Engineer: The target is the large polyvalent protein-associated domain-containing protein from Eubacteriales: MSSSQNPLILTYIGEDFWSRPVYRDQFQHLWKDVSCGESGSPSLHSSVNDEFEGEPDMPIDQEFTLVGAPEDDEKSFQYMMLDRLRCDCDFYLGYGNRNTRNLWWGSPQAHIENMKKRWLEFADNEKPQWLTWGQILEYERQMCSEQ

The starting nanobody, numbered sequentially, is: QVQLVESGGGSVQAGGSLRLSCAASGNISGITTMGWFRQAPGKEREGVAALPTRSGRTYYADSVKGRFTVSLDNAKNTVYLQMNSLKPEDTALYYCAAGVPRGGRYYGYFGRWTYWGQGTQVTVSA

The two are predicted to dock like this:
């Protein structure tokens, strides 16, 4: 009877496509700040289907505590270059129709090798949350399978 | 130093159409995404439609899918929003926006919507 007042603990986990800060509570539900971090008080809404890119739904009606926050990363350029390589993989495999002209070195093998090198240069606690080693290996399998 | 200038807003009756335009100028080489947001009085600003400046998938809010189409003319650095089958609930101030890369542990290449226009009013009467 006395435990219904425990606040949600909302841990920052990144920004979605529309630049809304996304938080995860201790029950694994997702919440979005629809003010896009532009208000002194976040305007938190649940995310449809608890999806990171889900649309905002119901306003939060519980007490909460925020853990973590968006902040500048001093390795911003290194993260940006790595994600550019990832986006070029997606384009190559999709709308780019496997045209090697869209790859940085004109070669799927060289492109993937550079992604691996850049990813490995991040310390373990600095690896990007949006790209895992397994995802790089899957890009390699899809892009380099018939060399 | 990017400037965004919207045009094409106005008043229409429900069921009508409007086409918004947004021209980008200045130091535009870093822009990776262009699109449209809207804000009705007393409501939070919301994303409407957007696309990457390279060819790729487009993004739409669920409330406008099938009615609105976003497109980009790279030669003119201009993004368009074709709005069909307009409803009174589409009434809002529509903002053009441009995103620039923002690399980080939690952020990818799309980065953050950094540049904004002054907005153009769209009013849809019943």

Analyst: All structures and changes in binding here are predicted, not measured.

Engineer: The first round is G103E+Y106W, in the binder's CDR3. The Gly103 backbone hydrogen-bonds to target Ser76, and Tyr106 packs against target Ile13 and Gln129. What is the expected effect?

Analyst: Binding is expected to diminish, so the parent sequence stays. No reliable pose emerges, and neither change can be singled out.

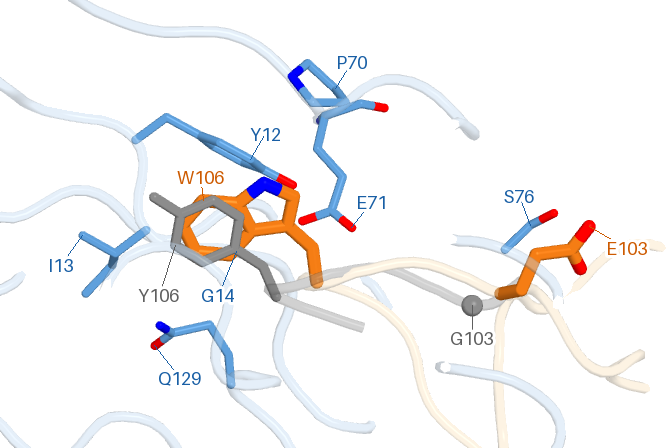
G103E+Y106W near target Ile13, Ser76 and Gln129, with old side chains gray, new ones orange and target residues blue. Here and below, any dashes link polar atoms that lie close in one sampled model; only those that persist from model to model count as bonds in the text.

Engineer: Binder Tyr109 touches target Met80, Asp83, Arg84 and Cys87, hydrogen-bonding to Asp83 and Arg84. Might Y109H be expected to bind more poorly?

Analyst: No, it is predicted to bind better and becomes the parent sequence. His109 touches only Met80 and Asp83. A smaller polar ring may suit this helix, but the contacts don't explain the gain.

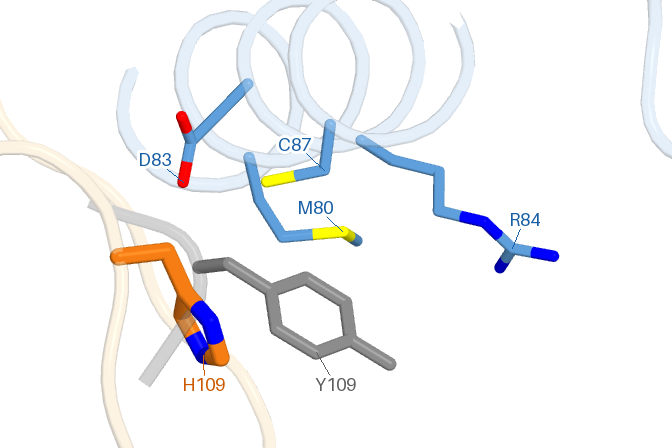
Y109H beside target Met80, Asp83, Arg84 and Cys87.

Engineer: Evaluate R102K+G103Y+H109K. Arg102 hydrogen-bonds to the target's Glu71 backbone, Gly103 bonds to Ser76, and His109 rests against Met80 and Asp83.

Analyst: It probably matches the parent sequence, which stays. Lys102 forms a salt bridge with target Glu15, and Tyr103 lies against Ser76, Tyr79 and Met80, but Lys109 finds no lasting partner. Gains and losses may cancel.

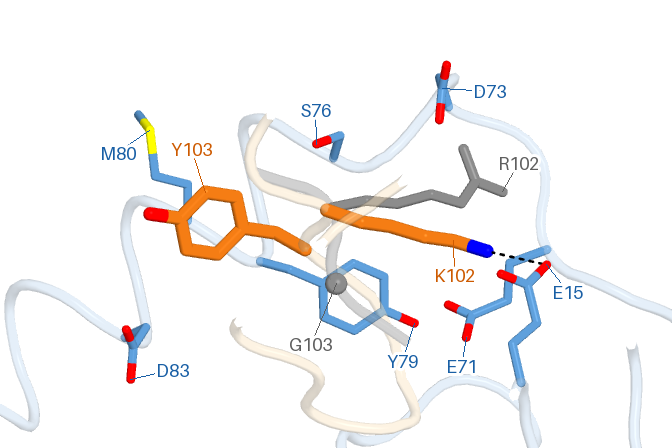
R102K and G103Y near target Glu15, Glu71, Ser76, Tyr79 and Met80.

Engineer: Binder Trp113 packs against target Phe17 and Trp18 and hydrogen-bonds to the Phe17 backbone. What should W113V do?

Analyst: It is expected to diminish binding sharply and is dropped. The model cannot place it confidently. Valine probably fails to cover this aromatic patch, and it lacks tryptophan's hydrogen-bond donor.

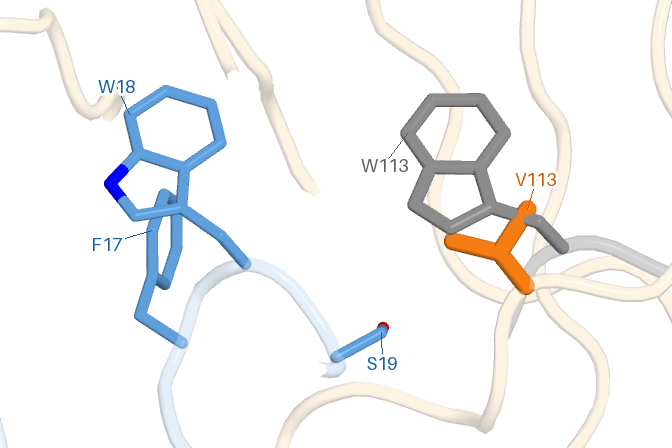
W113V beside target Phe17, Trp18 and Ser19.

Engineer: Is P101V+G108Y+W113M predicted to bind more poorly? Pro101 touches target Met80, Gly108 grazes Asp83 and Trp130, and Trp113 sits against Phe17 and Trp18.

Analyst: Yes, much poorer binding is expected, with no dependable pose, so it is discarded. Losing Trp113 could suffice, given the previous round, but the other changes may contribute.

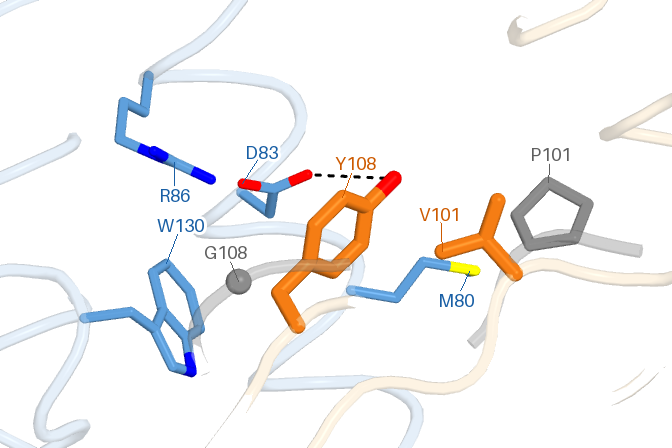
P101V and G108Y near target Met80, Asp83 and Trp130.

Engineer: Evaluate T33R+Y106N. Thr33, in CDR1, touches target Phe17, while Tyr106 lies against Tyr12, Ile13 and Gln129.

Analyst: It probably underperforms the parent sequence by a wide margin and is set aside. Arg33 adds hydrogen bonds to target Phe17 and Ser19, while Asn106 makes only a hydrogen bond to Gln129. Lost ring packing may be costly, though neither change is isolated.

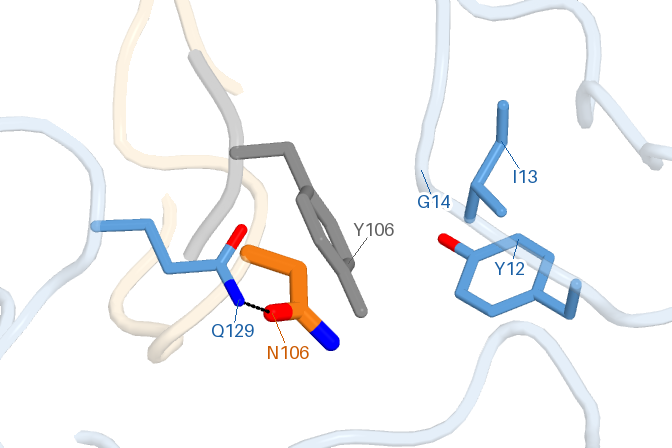
Y106N near target Tyr12, Ile13 and Gln129.

Engineer: What is expected of Y106I alone, replacing that same ring against target Tyr12, Ile13 and Gln129?

Analyst: Weaker predicted binding, so Tyr106 stays. Ile106 only brushes target Gln129 and Trp130. Hydrophobicity alone seems insufficient, and reaching the target's Tyr12–Ile13 strand probably takes a broad ring.

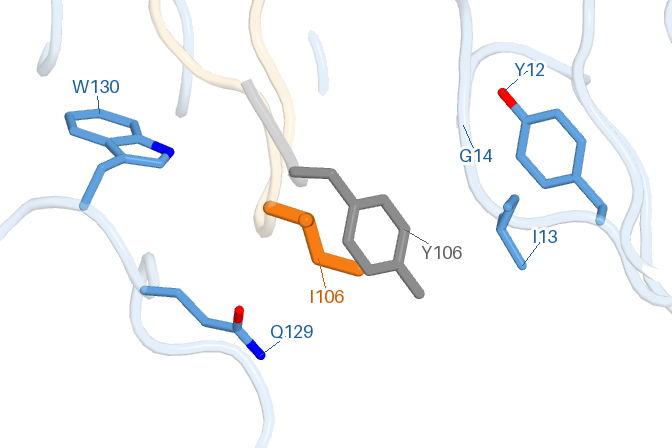
Y106I near target Tyr12, Ile13, Gln129 and Trp130.

Engineer: Might Y59W+Y106W be expected to bind more poorly? Tyr59, in CDR2, touches target Phe17, and Tyr106 still meets Tyr12, Ile13 and Gln129.

Analyst: No, the prediction is better binding, and both changes are kept. Trp59 adds target Trp18 and Glu53 to its contacts, and Trp106 adds Gly14. Larger rings plausibly cover more surface, though the credit cannot be divided. This also casts suspicion on G103E in the first round.

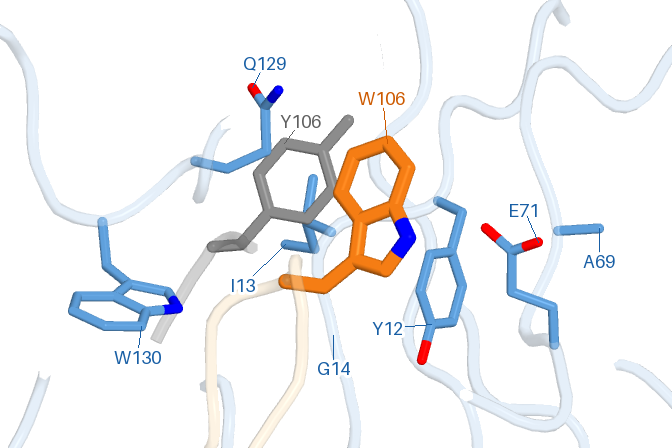
Y106W near target Tyr12, Ile13, Gly14 and Gln129.

Engineer: Evaluate G30A+R105Y+Y107F. Gly30 has no stable target contact. Arg105 touches target Tyr79 and Glu126 and hydrogen-bonds to Asn125, Gln129 and Trp130. Tyr107 packs against Gln129 and Trp130, bonding to the Gln129 backbone.

Analyst: It probably outperforms the parent sequence and replaces it. Ala30 still has no steady partner. Tyr105 loses the bond to target Asn125, but gains a backbone bond to Glu71 and packing against Lys127 and Gln129. Phe107 now meets target Phe52. That aromatic pairing may help, but no change is isolated.

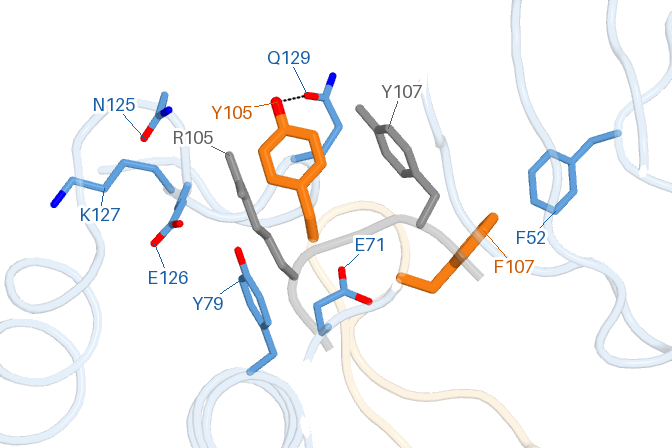
R105Y and Y107F near target Phe52, Glu71, Tyr79, Glu126 and Gln129.

Engineer: With binder Phe107 against target Phe52, what should F107H do?

Analyst: It is expected to diminish binding greatly, so Phe107 stays. His107 still touches Phe52, but hydrogen bonds disappear between binder Arg102 and target Ser76, and between binder Tyr105 and target Trp130. A smaller, more polar ring may support the loop less well.

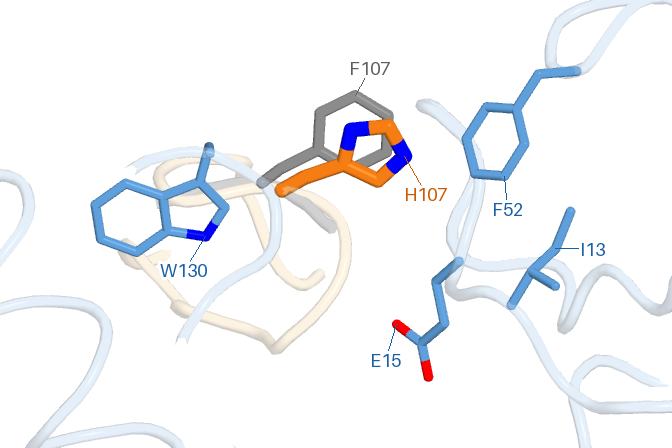
F107H near target Ile13, Glu15, Phe52 and Trp130.

Engineer: Would G103D be predicted to bind more poorly? Gly103 still makes its backbone bond to target Ser76.

Analyst: Yes, far poorer binding is expected, with no trustworthy pose, and glycine stays. Tyrosine was tolerated here alongside other changes, whereas both variants with an acid fared badly. Negative charge on this acidic target is therefore a likelier problem than size.

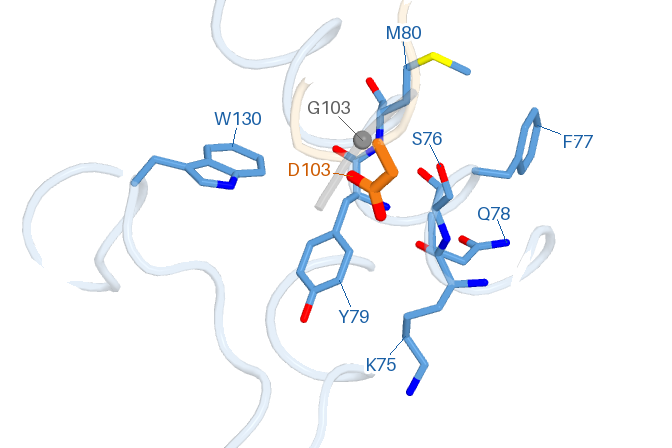
G103D laid onto the parent sequence's pose, near target Ser76, Tyr79 and Met80.

Engineer: Evaluate W106I. Trp106 currently packs against target Ile13 and Gln129.

Analyst: It probably falls far below the parent sequence and is dropped. Ile106 touches target Glu126 and makes a backbone bond with Gln129, but leaves Ile13. Binder Arg102 also loses its bond to target Glu71. Again, a large ring seems to hold this stretch in place.

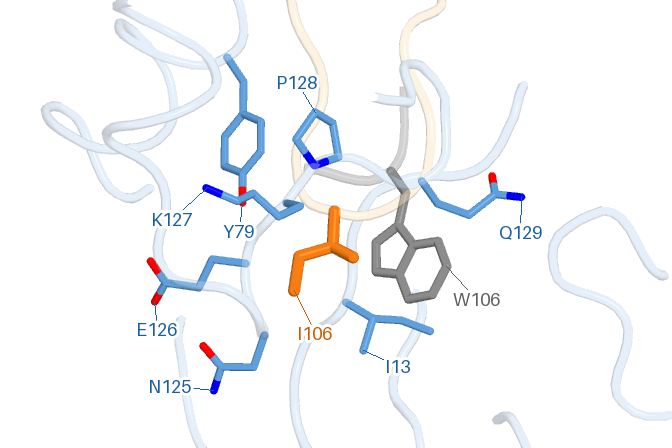
W106I near target Ile13, Glu126 and Gln129.

Engineer: What is the expected effect of Y105K? Tyr105 packs against target Tyr79, Glu126, Lys127 and Gln129 and hydrogen-bonds to Glu71, Gln129 and Trp130.

Analyst: It is expected to enhance binding and is carried forward. Lys105 keeps the backbone bonds and most of the packing, and restores the bond that arginine made to the target's Asn125 backbone. Its long chain can probably stand in for the ring, with a positive tip suited to the nearby Glu126.

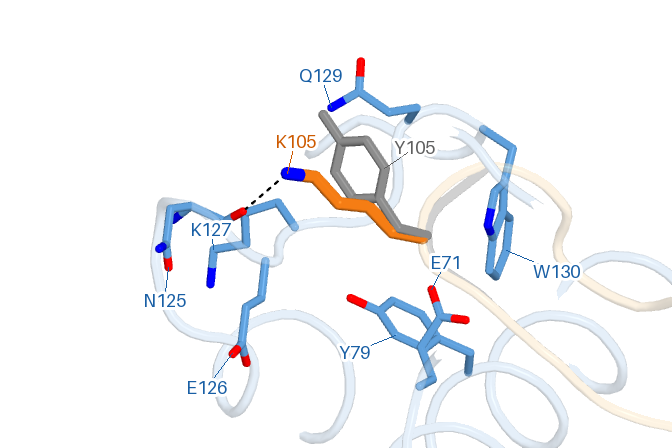
Y105K near target Tyr79, Asn125, Glu126 and Gln129.

Engineer: Might R102V+K105E be expected to bind more poorly? Arg102 forms a salt bridge with target Asp73 and hydrogen-bonds to Glu71 and Ser76. Lys105 has the contacts just described.

Analyst: Yes, much poorer binding is expected, so both residues stay. The pose is too uncertain to interpret. Removing two positive charges and adding a negative one probably suits this acidic surface badly, though their shares are unknown.

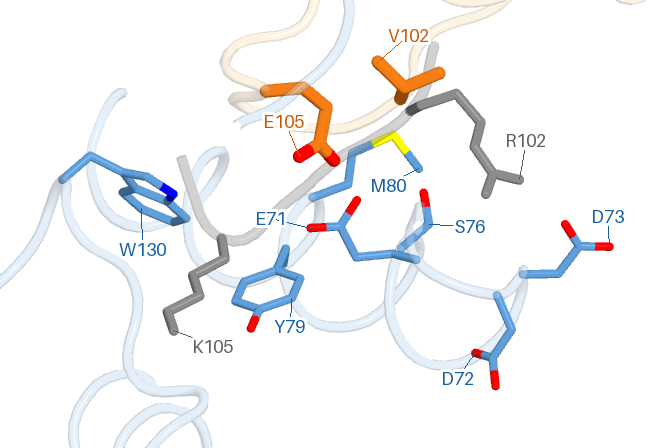
R102V+K105E laid onto the parent sequence's pose, near target Glu71, Asp73, Ser76 and Tyr79.

Engineer: Evaluate H109F+F110T. His109 now hydrogen-bonds to target Asp83, and Phe110 packs against Glu15.

Analyst: It probably underperforms the parent sequence severely and is discarded. There is no convincing pose. Phenylalanine cannot make histidine's side-chain hydrogen bonds, and threonine offers less packing surface, so either could matter.

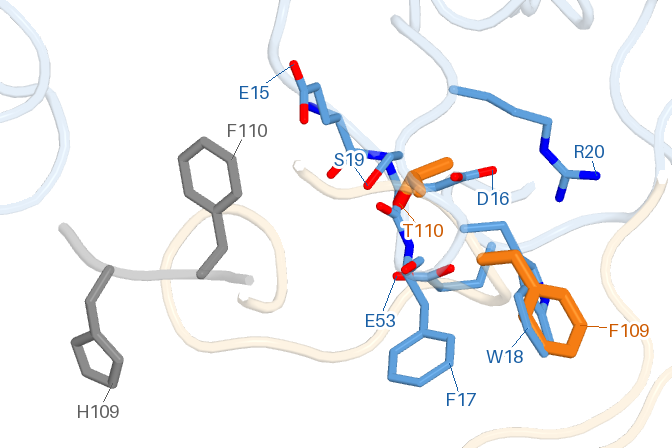
H109F+F110T laid onto the parent sequence's pose, near target Glu15, Phe17 and Trp18.

Engineer: Which design is best overall?

Analyst: The one carrying G30A+Y59W+R105K+Y106W+Y107F+Y109H. It is predicted to bind far better than the start, with a confidently modelled interface: QVQLVESGGGSVQAGGSLRLSCAASGNISAITTMGWFRQAPGKEREGVAALPTRSGRTWYADSVKGRFTVSLDNAKNTVYLQMNSLKPEDTALYYCAAGVPRGGKWFGHFGRWTYWGQGTQVTVSA

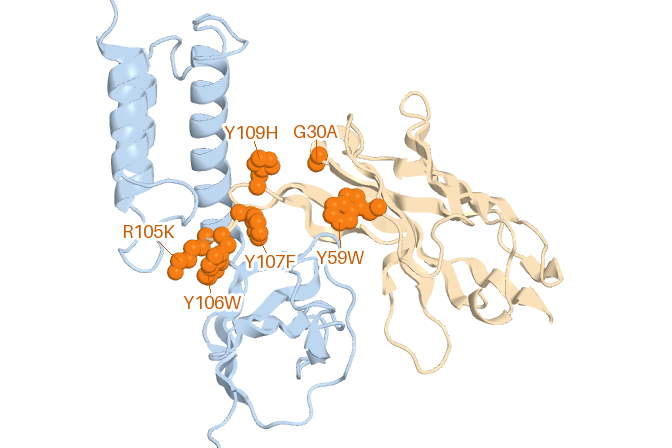
The final complex, with the target pale blue, the binder pale orange and changed side chains as orange spheres.

Engineer: What does this target want from a binder?

Analyst: The predictions favor aromatic cover over target Phe17 and Trp18, from binder Trp113 and Trp59, although Trp59 was only tried in combination. They also favor a large ring at binder position 106 against target Ile13 and Gln129, and phenylalanine over histidine at 107 against target Phe52.

CDR3 does best with its backbone bonds to target Ser76, Gln129 and Trp130 intact. The preferred polar residues are Lys105 near target Asn125 and Glu126, and His109 beside target Asp83. Binder Arg102 and Arg112 supply salt bridges to target Asp73 and Glu15, though neither was changed alone.

The predictions argue against smaller aliphatic residues at binder positions 106 and 113, an acid at 103, and, less certainly, an acid at 105.